The target was a GntR family transcriptional regulator from Mesorhizobium, or possibly just one domain of it. Its site was a mostly helical surface, where nonpolar patches lay among charged and polar side chains.

Target sequence: MGSPATIRSTGAEGITRLVSEESLSMEGPKTIKAPSLERSDLEEITNIRVNLEGWAAQLAAGNASTSFIRELEQHHLVYCAHRRARDSKAKMVANAKFHFTLYAQSKTPRLLAIIDNLWVTIGPTLGLLANRGFDDNDGERFHEAAIAALKERNAAAVQAAIVNDILTARLKILQILKPE

The starting point was a 66-residue minibinder with two helices: MEDDEDEEDEEEREKRRRDELYEILAEAWYVAGDLDESGNDDDGEERRKLLRYLRRVLREWRENRR

Computed backbone of the complex, before any changes:
């Protein structure tokens, strides 16, 4: 089995092929081993994230429009529906769409490109949360706080909601990772 | 300033492309999140392969954003 291939499927074929290089001839999403970050790497990456994503969120508030807020609300509703249905994969997709819809409103394409790379790096670790069945409403509360702050044109509060979302996720990831 | 209709079309295309990107990435993140938490070593190579692939997906997406 197994040379590297483009990962493609009805949603993640390329990932499926990459995983198949190691162990199984299977199609569709399969179990793969996710990156394990050292705790210090997690802290560094999330510190960068709070600064850059918080900044993007703050800038987005300055560009907020009714149609933008409505789109964000739609992603949030989808997120909530998938959380209640315990569909962790669909919840992760909706969460990413919520965050990047927000950040795109900053109108800062170079900043978005950096944030995309951060999410590529941290994303598999975020998958640990999804697979461990953390079924709380923290993400829902932070989404709601961000939306409420956008409606009030409160850029600092939008930033705070995103920063708190990231830091809360870090705390949960630290509960999953082995103690140092 | 740009024609509002032309700018709106570009924003719609970028939104659609970014949605597709993060559908792919989130699927990969979810699949990747099933770690062996027992502390077994030697999974670093698979992690590096996954990250290289995901960075390639992101790079190709950026190059096709025209």
């Amino acid at each position: 089995m197994g040379s590297p291939a483009t990962i493609r499927s009805t949603g993640a074929e390329g990932i499926t092929r990459l995983v198949s290089e190691e162990s199984l001839s299977m199609e569709g999403p399969k179990t793969i081993k996710a990156p394990s970050l050292e705790r210090s790497d997690l802290e560094e990456i999330t510190n960068i994230r709070v600064n850059l994503e918080g900044w993007a969120a703050q800038l987005a508030a300055g560009n907020a429009s009714t149609s933008f807020i409505r789109e964000l609300e739609q992603h949030h509703l989808v997120y909530c529906a998938h959380r209640r249905a315990r569909d962790s994969k669909a919840k992760m997709v909706a969460n990413a769409k919520f965050h990047f819809t927000l950040y795109a409103q900053s109108k800062t394409p170079r900043l978005l490109a950096i944030i995309d790379n951060l999410w590529v790096t941290i994303g598999p670790t975020l998958g640990l949360l999804a697979n461990r069945g953390f079924d709380d409403n923290d993400g829902e509360r932070f989404h709601e706080a961000a939306i409420a702050a956008l409606k009030e044109r409160n850029a600092a509060a939008v930033q705070a909601a995103i920063v708190n979302d990231i830091l809360t996720a870090r705390l949960k990831i630290l509960q999953i990772l082995k103690p140092e | 300033m740009e024609d509002d209709e032309d700018e709106e079309d570009e924003e719609e295309r970028e939104k659609r492309r970014r949605d597709e990107l993060y559908e792919i990435l989130a699927e990969a993140w979810y699949v990747a999140g099933d770690l062996d938490e027992s502390g077994n070593d030697d999974d670093g190579e698979e992690r590096r392969k996954l990250l290289r692939y995901l960075r390639r997906v992101l790079r190709e997406w950026r190059e096709n954003r025209r």

All structures and binding effects here were predicted from computer models, and none was measured. Each design was made from, and compared with, the best one so far, called the template.

The first design modified the binder through D36L and R62Q, and its predicted affinity rose. On the first helix, Asp36 had made no steady contact, whereas leucine packed against the target's Leu128, a plausible nonpolar match. On the second, Gln62 gave up arginine's hydrogen bond to the backbone of target Ala113. The pose shifted, and both replacements entered the template.

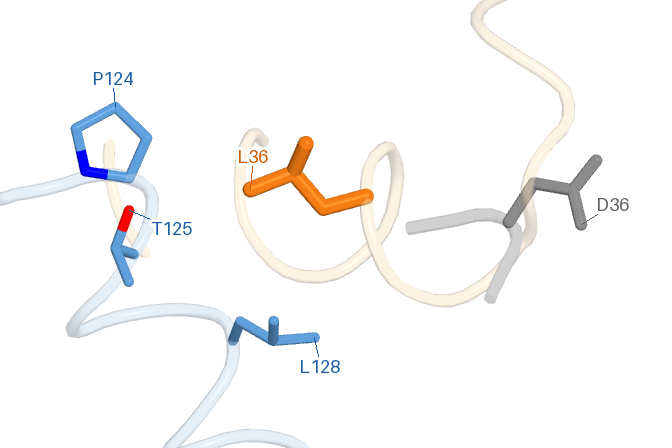
D36L near Pro124, Thr125 and Leu128, with the old binder laid onto the new pose, the old side chain gray, the new one orange and target residues blue. Dashes in these pictures mark polar contacts in a single prediction; the text counts only contacts that most of the models share.

With R47Y, on the second helix, the predicted grip tightened greatly. Arginine had hydrogen-bonded to the backbone of target Pro35 and touched Ser36. In a shifted pose, tyrosine instead lay against target Pro124, probably benefiting from the way aromatic rings stack on proline. Binder Asp34 also gained a hydrogen bond to target Asn131. Tyr47 was kept.

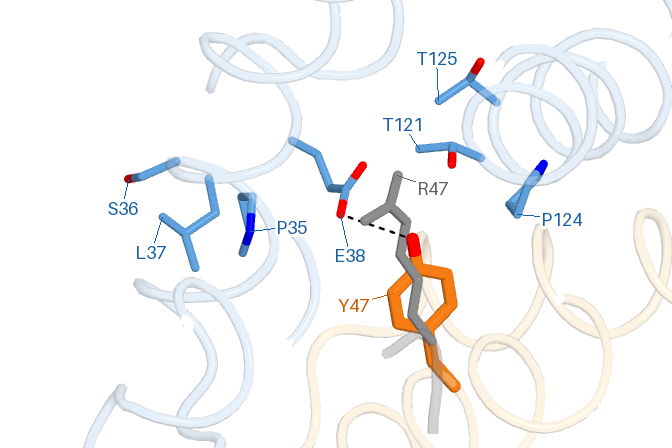
R47Y with target Pro35, Ser36, Thr121 and Pro124.

The pairing of A26F and Q62V was predicted to be strongly affinity-reducing. Binder Ala26 had sat just beside target Lys89, Met92 and Val93, perhaps leaving too little room for a ring. Valine could not supply the hydrogen bond that Gln62 now made to the target's Ala113 backbone. No reliable pose emerged to test either explanation, and the template stood.

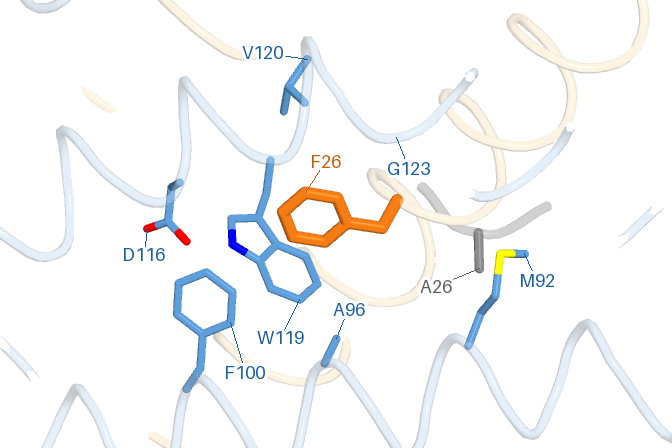
A26F laid onto the earlier design's pose, near target Met92, Ala96 and Trp119.

Y47V and R59Y left the binder less sticky in the prediction, and were dropped. The short valine only grazed target Pro124, where tyrosine had packed, and binder Asp34 lost its bond to target Asn131. Neither residue at position 59 made steady contact, making position 47 the likelier cause.

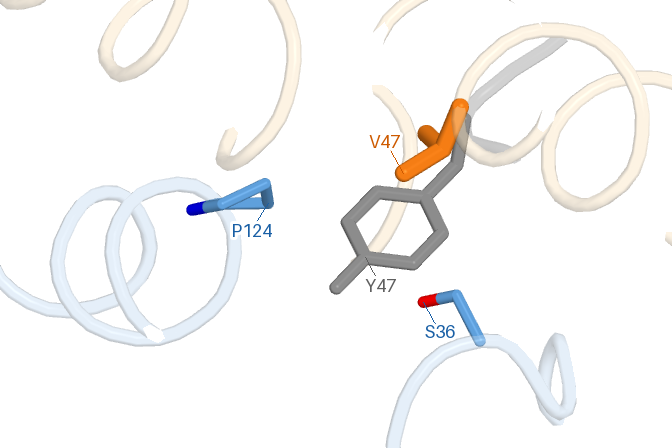
Y47V near target Ser36 and Pro124, with the old binder laid onto the new pose.

With E27Q alone, computed affinity fell. Glutamine still rested against target Lys89 but could not form glutamate's salt bridge. Since the two side chains are almost the same shape, the charge appeared to be what mattered. Glu27 stayed.

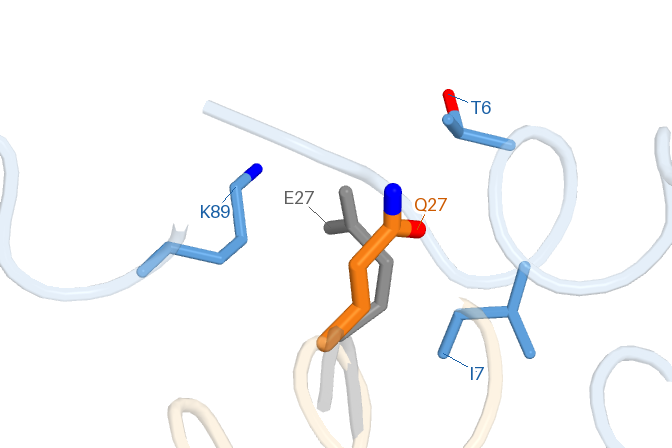
E27Q near target Thr6, Ile7 and Lys89, with the old binder laid onto the new pose.

The modelled grip of the design carrying W29Y and R56V loosened sharply. Binder Trp29 had covered target Trp119, Gly123 and Pro124, while Arg56 had no steady partner. Tyrosine's smaller ring may have covered that patch poorly, but the variant had no dependable pose to inspect, and it was discarded.

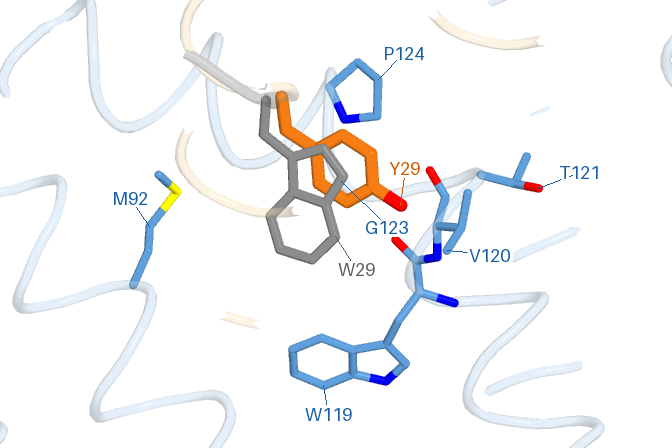
W29Y laid onto the earlier design's pose, near target Trp119, Gly123 and Pro124.

E27R with D34S was classed, by prediction, as strongly affinity-reducing. Arginine put a positive charge beside target Lys89, turning a salt bridge into a likely repulsion, consistent with the E27Q result. Serine also lost aspartate's hydrogen bond to target Asn131, and the pose moved. Neither was retained.

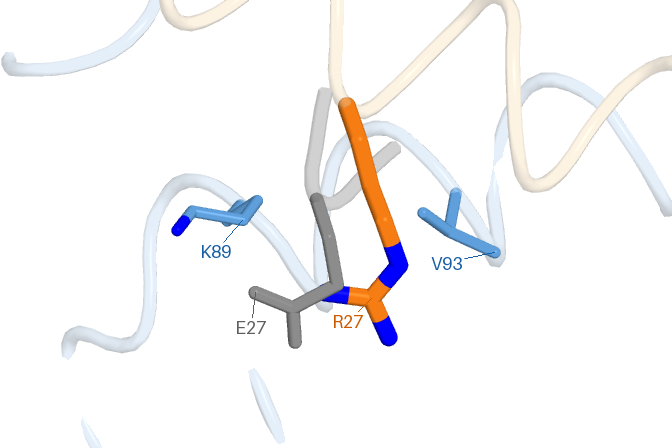
E27R with target Lys89 and Val93.

K15Q and L36I together made for a much less sticky binder in the model. Gln15 traded lysine's salt bridge with target Glu71 for a hydrogen bond to Thr101. Ile36 packed on target Pro124 and Leu128, where leucine by then only brushed Thr125. That extra packing may not have repaid the lost charge pair, though the pose also shifted. The template was unchanged.

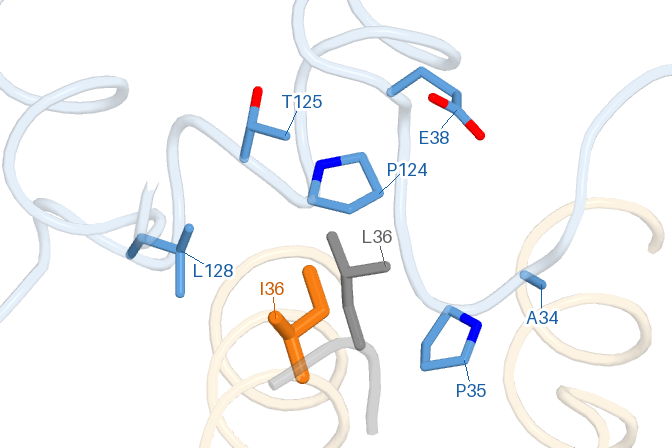
L36I with target Pro124, Thr125 and Leu128.

When the binder was modified through E37G and E46K, its predicted affinity rose. Glu37 had touched target Leu128 and formed a salt bridge with Arg132. Glycine hydrogen-bonded to that arginine through its backbone instead, perhaps helped by its flexibility. Lys46 lightly touched target Val19, where glutamate had made no steady contact, and binder Tyr30 gained another hydrogen bond to target Asn131. Both replacements were carried forward.

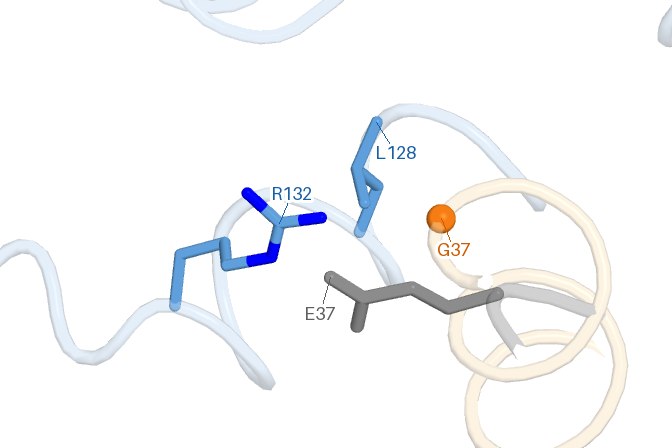
E37G with target Leu128 and Arg132.

With A28I and L58A, the computed grip became far looser. Binder Leu58 had lain across target Asp116, Asn117 and Val120, which alanine was presumably too short to reach. Ile28, although larger than alanine, lost the contact with target Ile15. The pose shifted, binder Tyr47 came off target Pro124, and the pair was set aside.

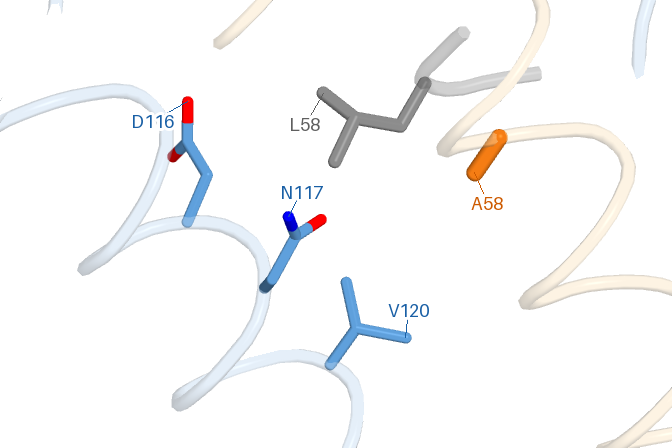
L58A with target Asp116, Asn117 and Val120.

The prediction for Y22W with Q62M was a large reduction in affinity. Binder Tyr22 had nestled among target Ala96, Phe100, Asp116 and Trp119, hydrogen-bonding to the aspartate. Tryptophan kept that packing and reached Val120, but lost the bond. Met62 likewise lost glutamine's bond to the target's Ala113 backbone. Added bulk apparently did not replace those polar links, and neither change was kept.

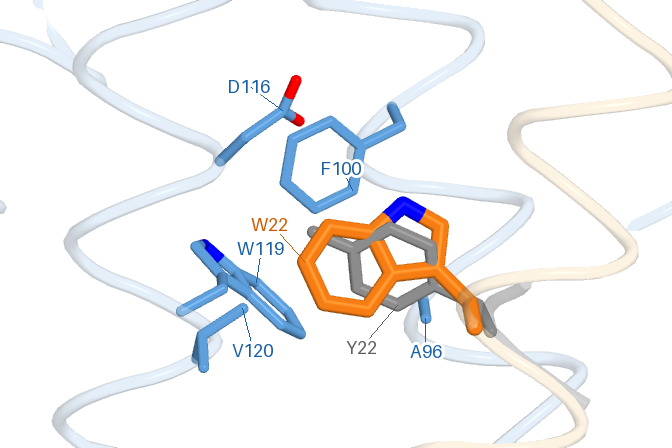
Y22W with target Ala96, Phe100, Asp116, Trp119 and Val120.

R56N rendered the binder about as sticky as before in the prediction. Neither arginine nor asparagine made steady contact from this second-helix position, which probably explains the indifference. The template kept Arg56.

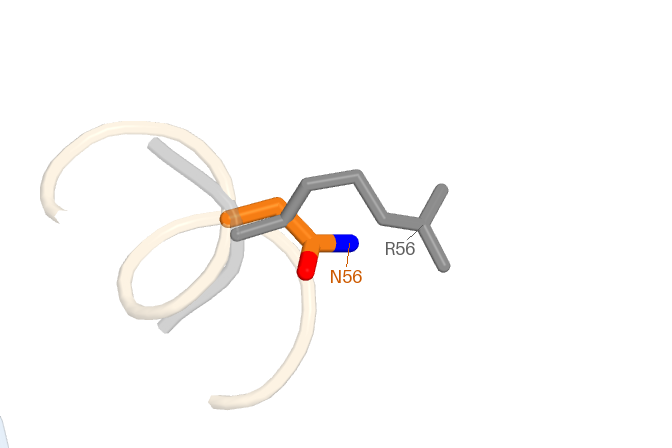
R56N, with the old binder laid onto the new pose and no target residue close enough to draw.

Y30N and L51F brought a steep fall in computed affinity. Binder Tyr30 had packed against target Lys89, Met92, Ala130 and Asn131 and hydrogen-bonded to the last, a span asparagine could hardly cover. Phenylalanine may also have crowded target Val120, where Leu51 had rested. With no trustworthy pose, these remained guesses, and both replacements were dropped.

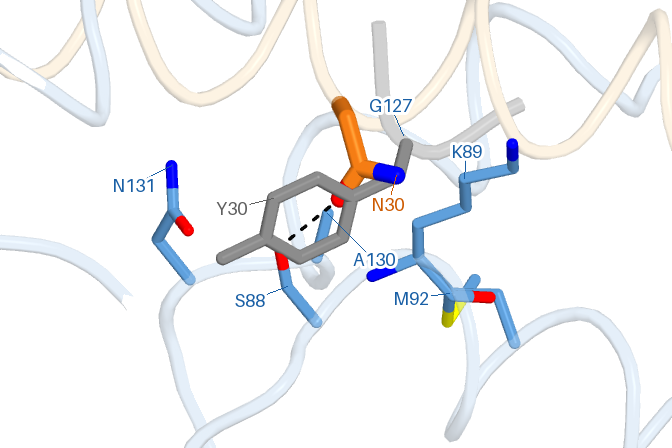
Y30N with target Lys89, Met92, Ala130 and Asn131.

The predicted grip of the Y22N and Y47M design slackened greatly. Asn22 still touched target Ala96 and Phe100 but lost Trp119 and Asp116, hydrogen bond included. Met47 stayed against target Pro124 in a shifted pose. As with Y22W, losing the bond to Asp116 accompanied a large setback, though neither design isolated it. Both tyrosines remained.

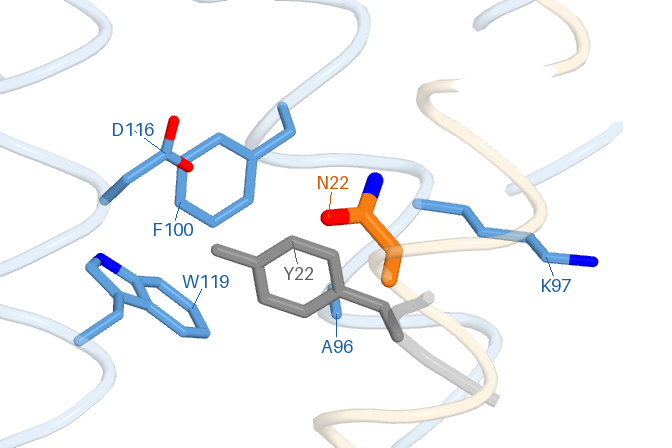
Y22N with target Ala96, Phe100, Asp116 and Trp119.

L36K with D41E came out as strongly affinity-reducing in the model. Lys36 hydrogen-bonded to the backbone of target Pro35 and packed on Leu128, which leucine had only grazed. Glu41 bonded to target Thr31, whereas aspartate had just brushed Lys33. Binder Leu25 lost target Val120, but the contacts did not readily explain so large a drop. The template stood.

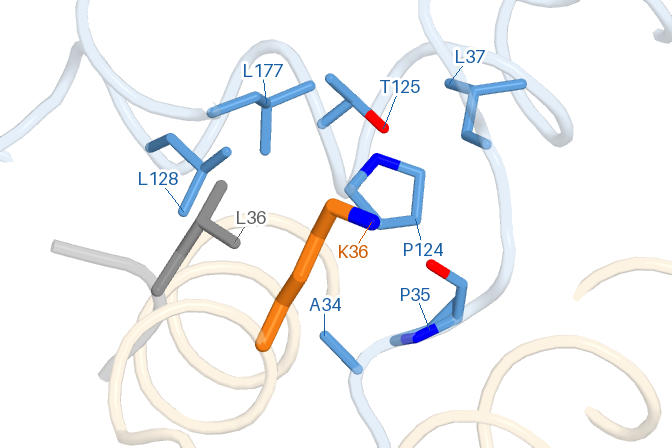
L36K with target Pro35, Pro124 and Leu128.

D34L and R55H made the binder stickier by prediction. Leu34 packed against target Asn131, which aspartate by then scarcely touched. His55 preserved arginine's hydrogen bond to target Thr121 and added packing on Val120 and Thr121, suggesting that a compact polar ring suited this spot. Elsewhere, binder Glu20 gained a salt bridge with target Arg8, and Ile24 settled against target Ile7 and Arg8. Both replacements were adopted.

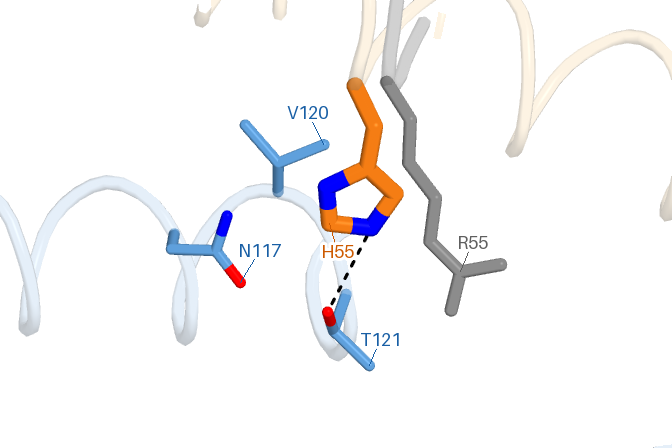
R55H with target Asn117, Val120 and Thr121.

That design was the best overall, with a confidently modelled interface and far stronger predicted binding than the start. It carried D34L, D36L, E37G, E46K, R47Y, R55H and R62Q.

Final sequence: MEDDEDEEDEEEREKRRRDELYEILAEAWYVAGLLLGSGNDDDGEKYRKLLRYLHRVLREWQENRR

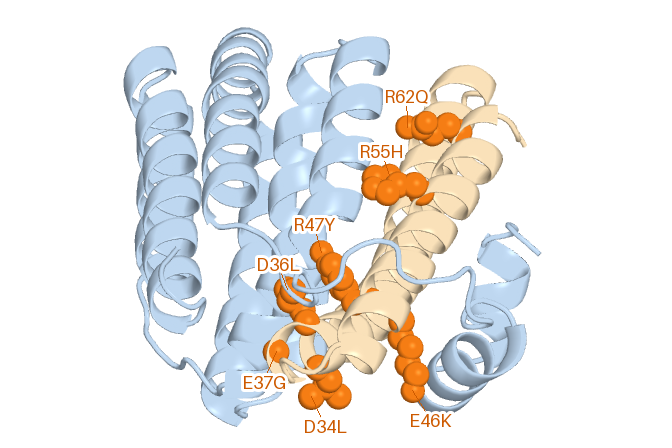
The final complex, with the target pale blue, the binder pale orange and side chains that differ from the start as orange spheres.

For this target, the predictions favored aromatic rings along a largely nonpolar stretch: binder Tyr22 by target Phe100 and Trp119, Trp29 and Tyr47 on target Pro124, and Tyr30 between target Met92 and Asn131. Tyr47 was the one improvement tested alone, so the case for the others rested on contacts and paired replacements. Binder Leu51, His55 and Leu58 covered target Val120, with further leucines at 34 and 36.

Around that core, the models favored matched polar partners: an acid at binder position 27 for target Lys89, lysine at 15 for Glu71, and hydrogen bonds from Tyr22 to Asp116, Gly37 to Arg132, His55 to Thr121 and Gln62 to Ala113. They argued against a neutral or positive residue at 27 and, less directly, against shrinking the aromatics or Leu58, or adding bulk at 22, 26, 28 and 51. New contacts alone were no guarantee of better predicted binding.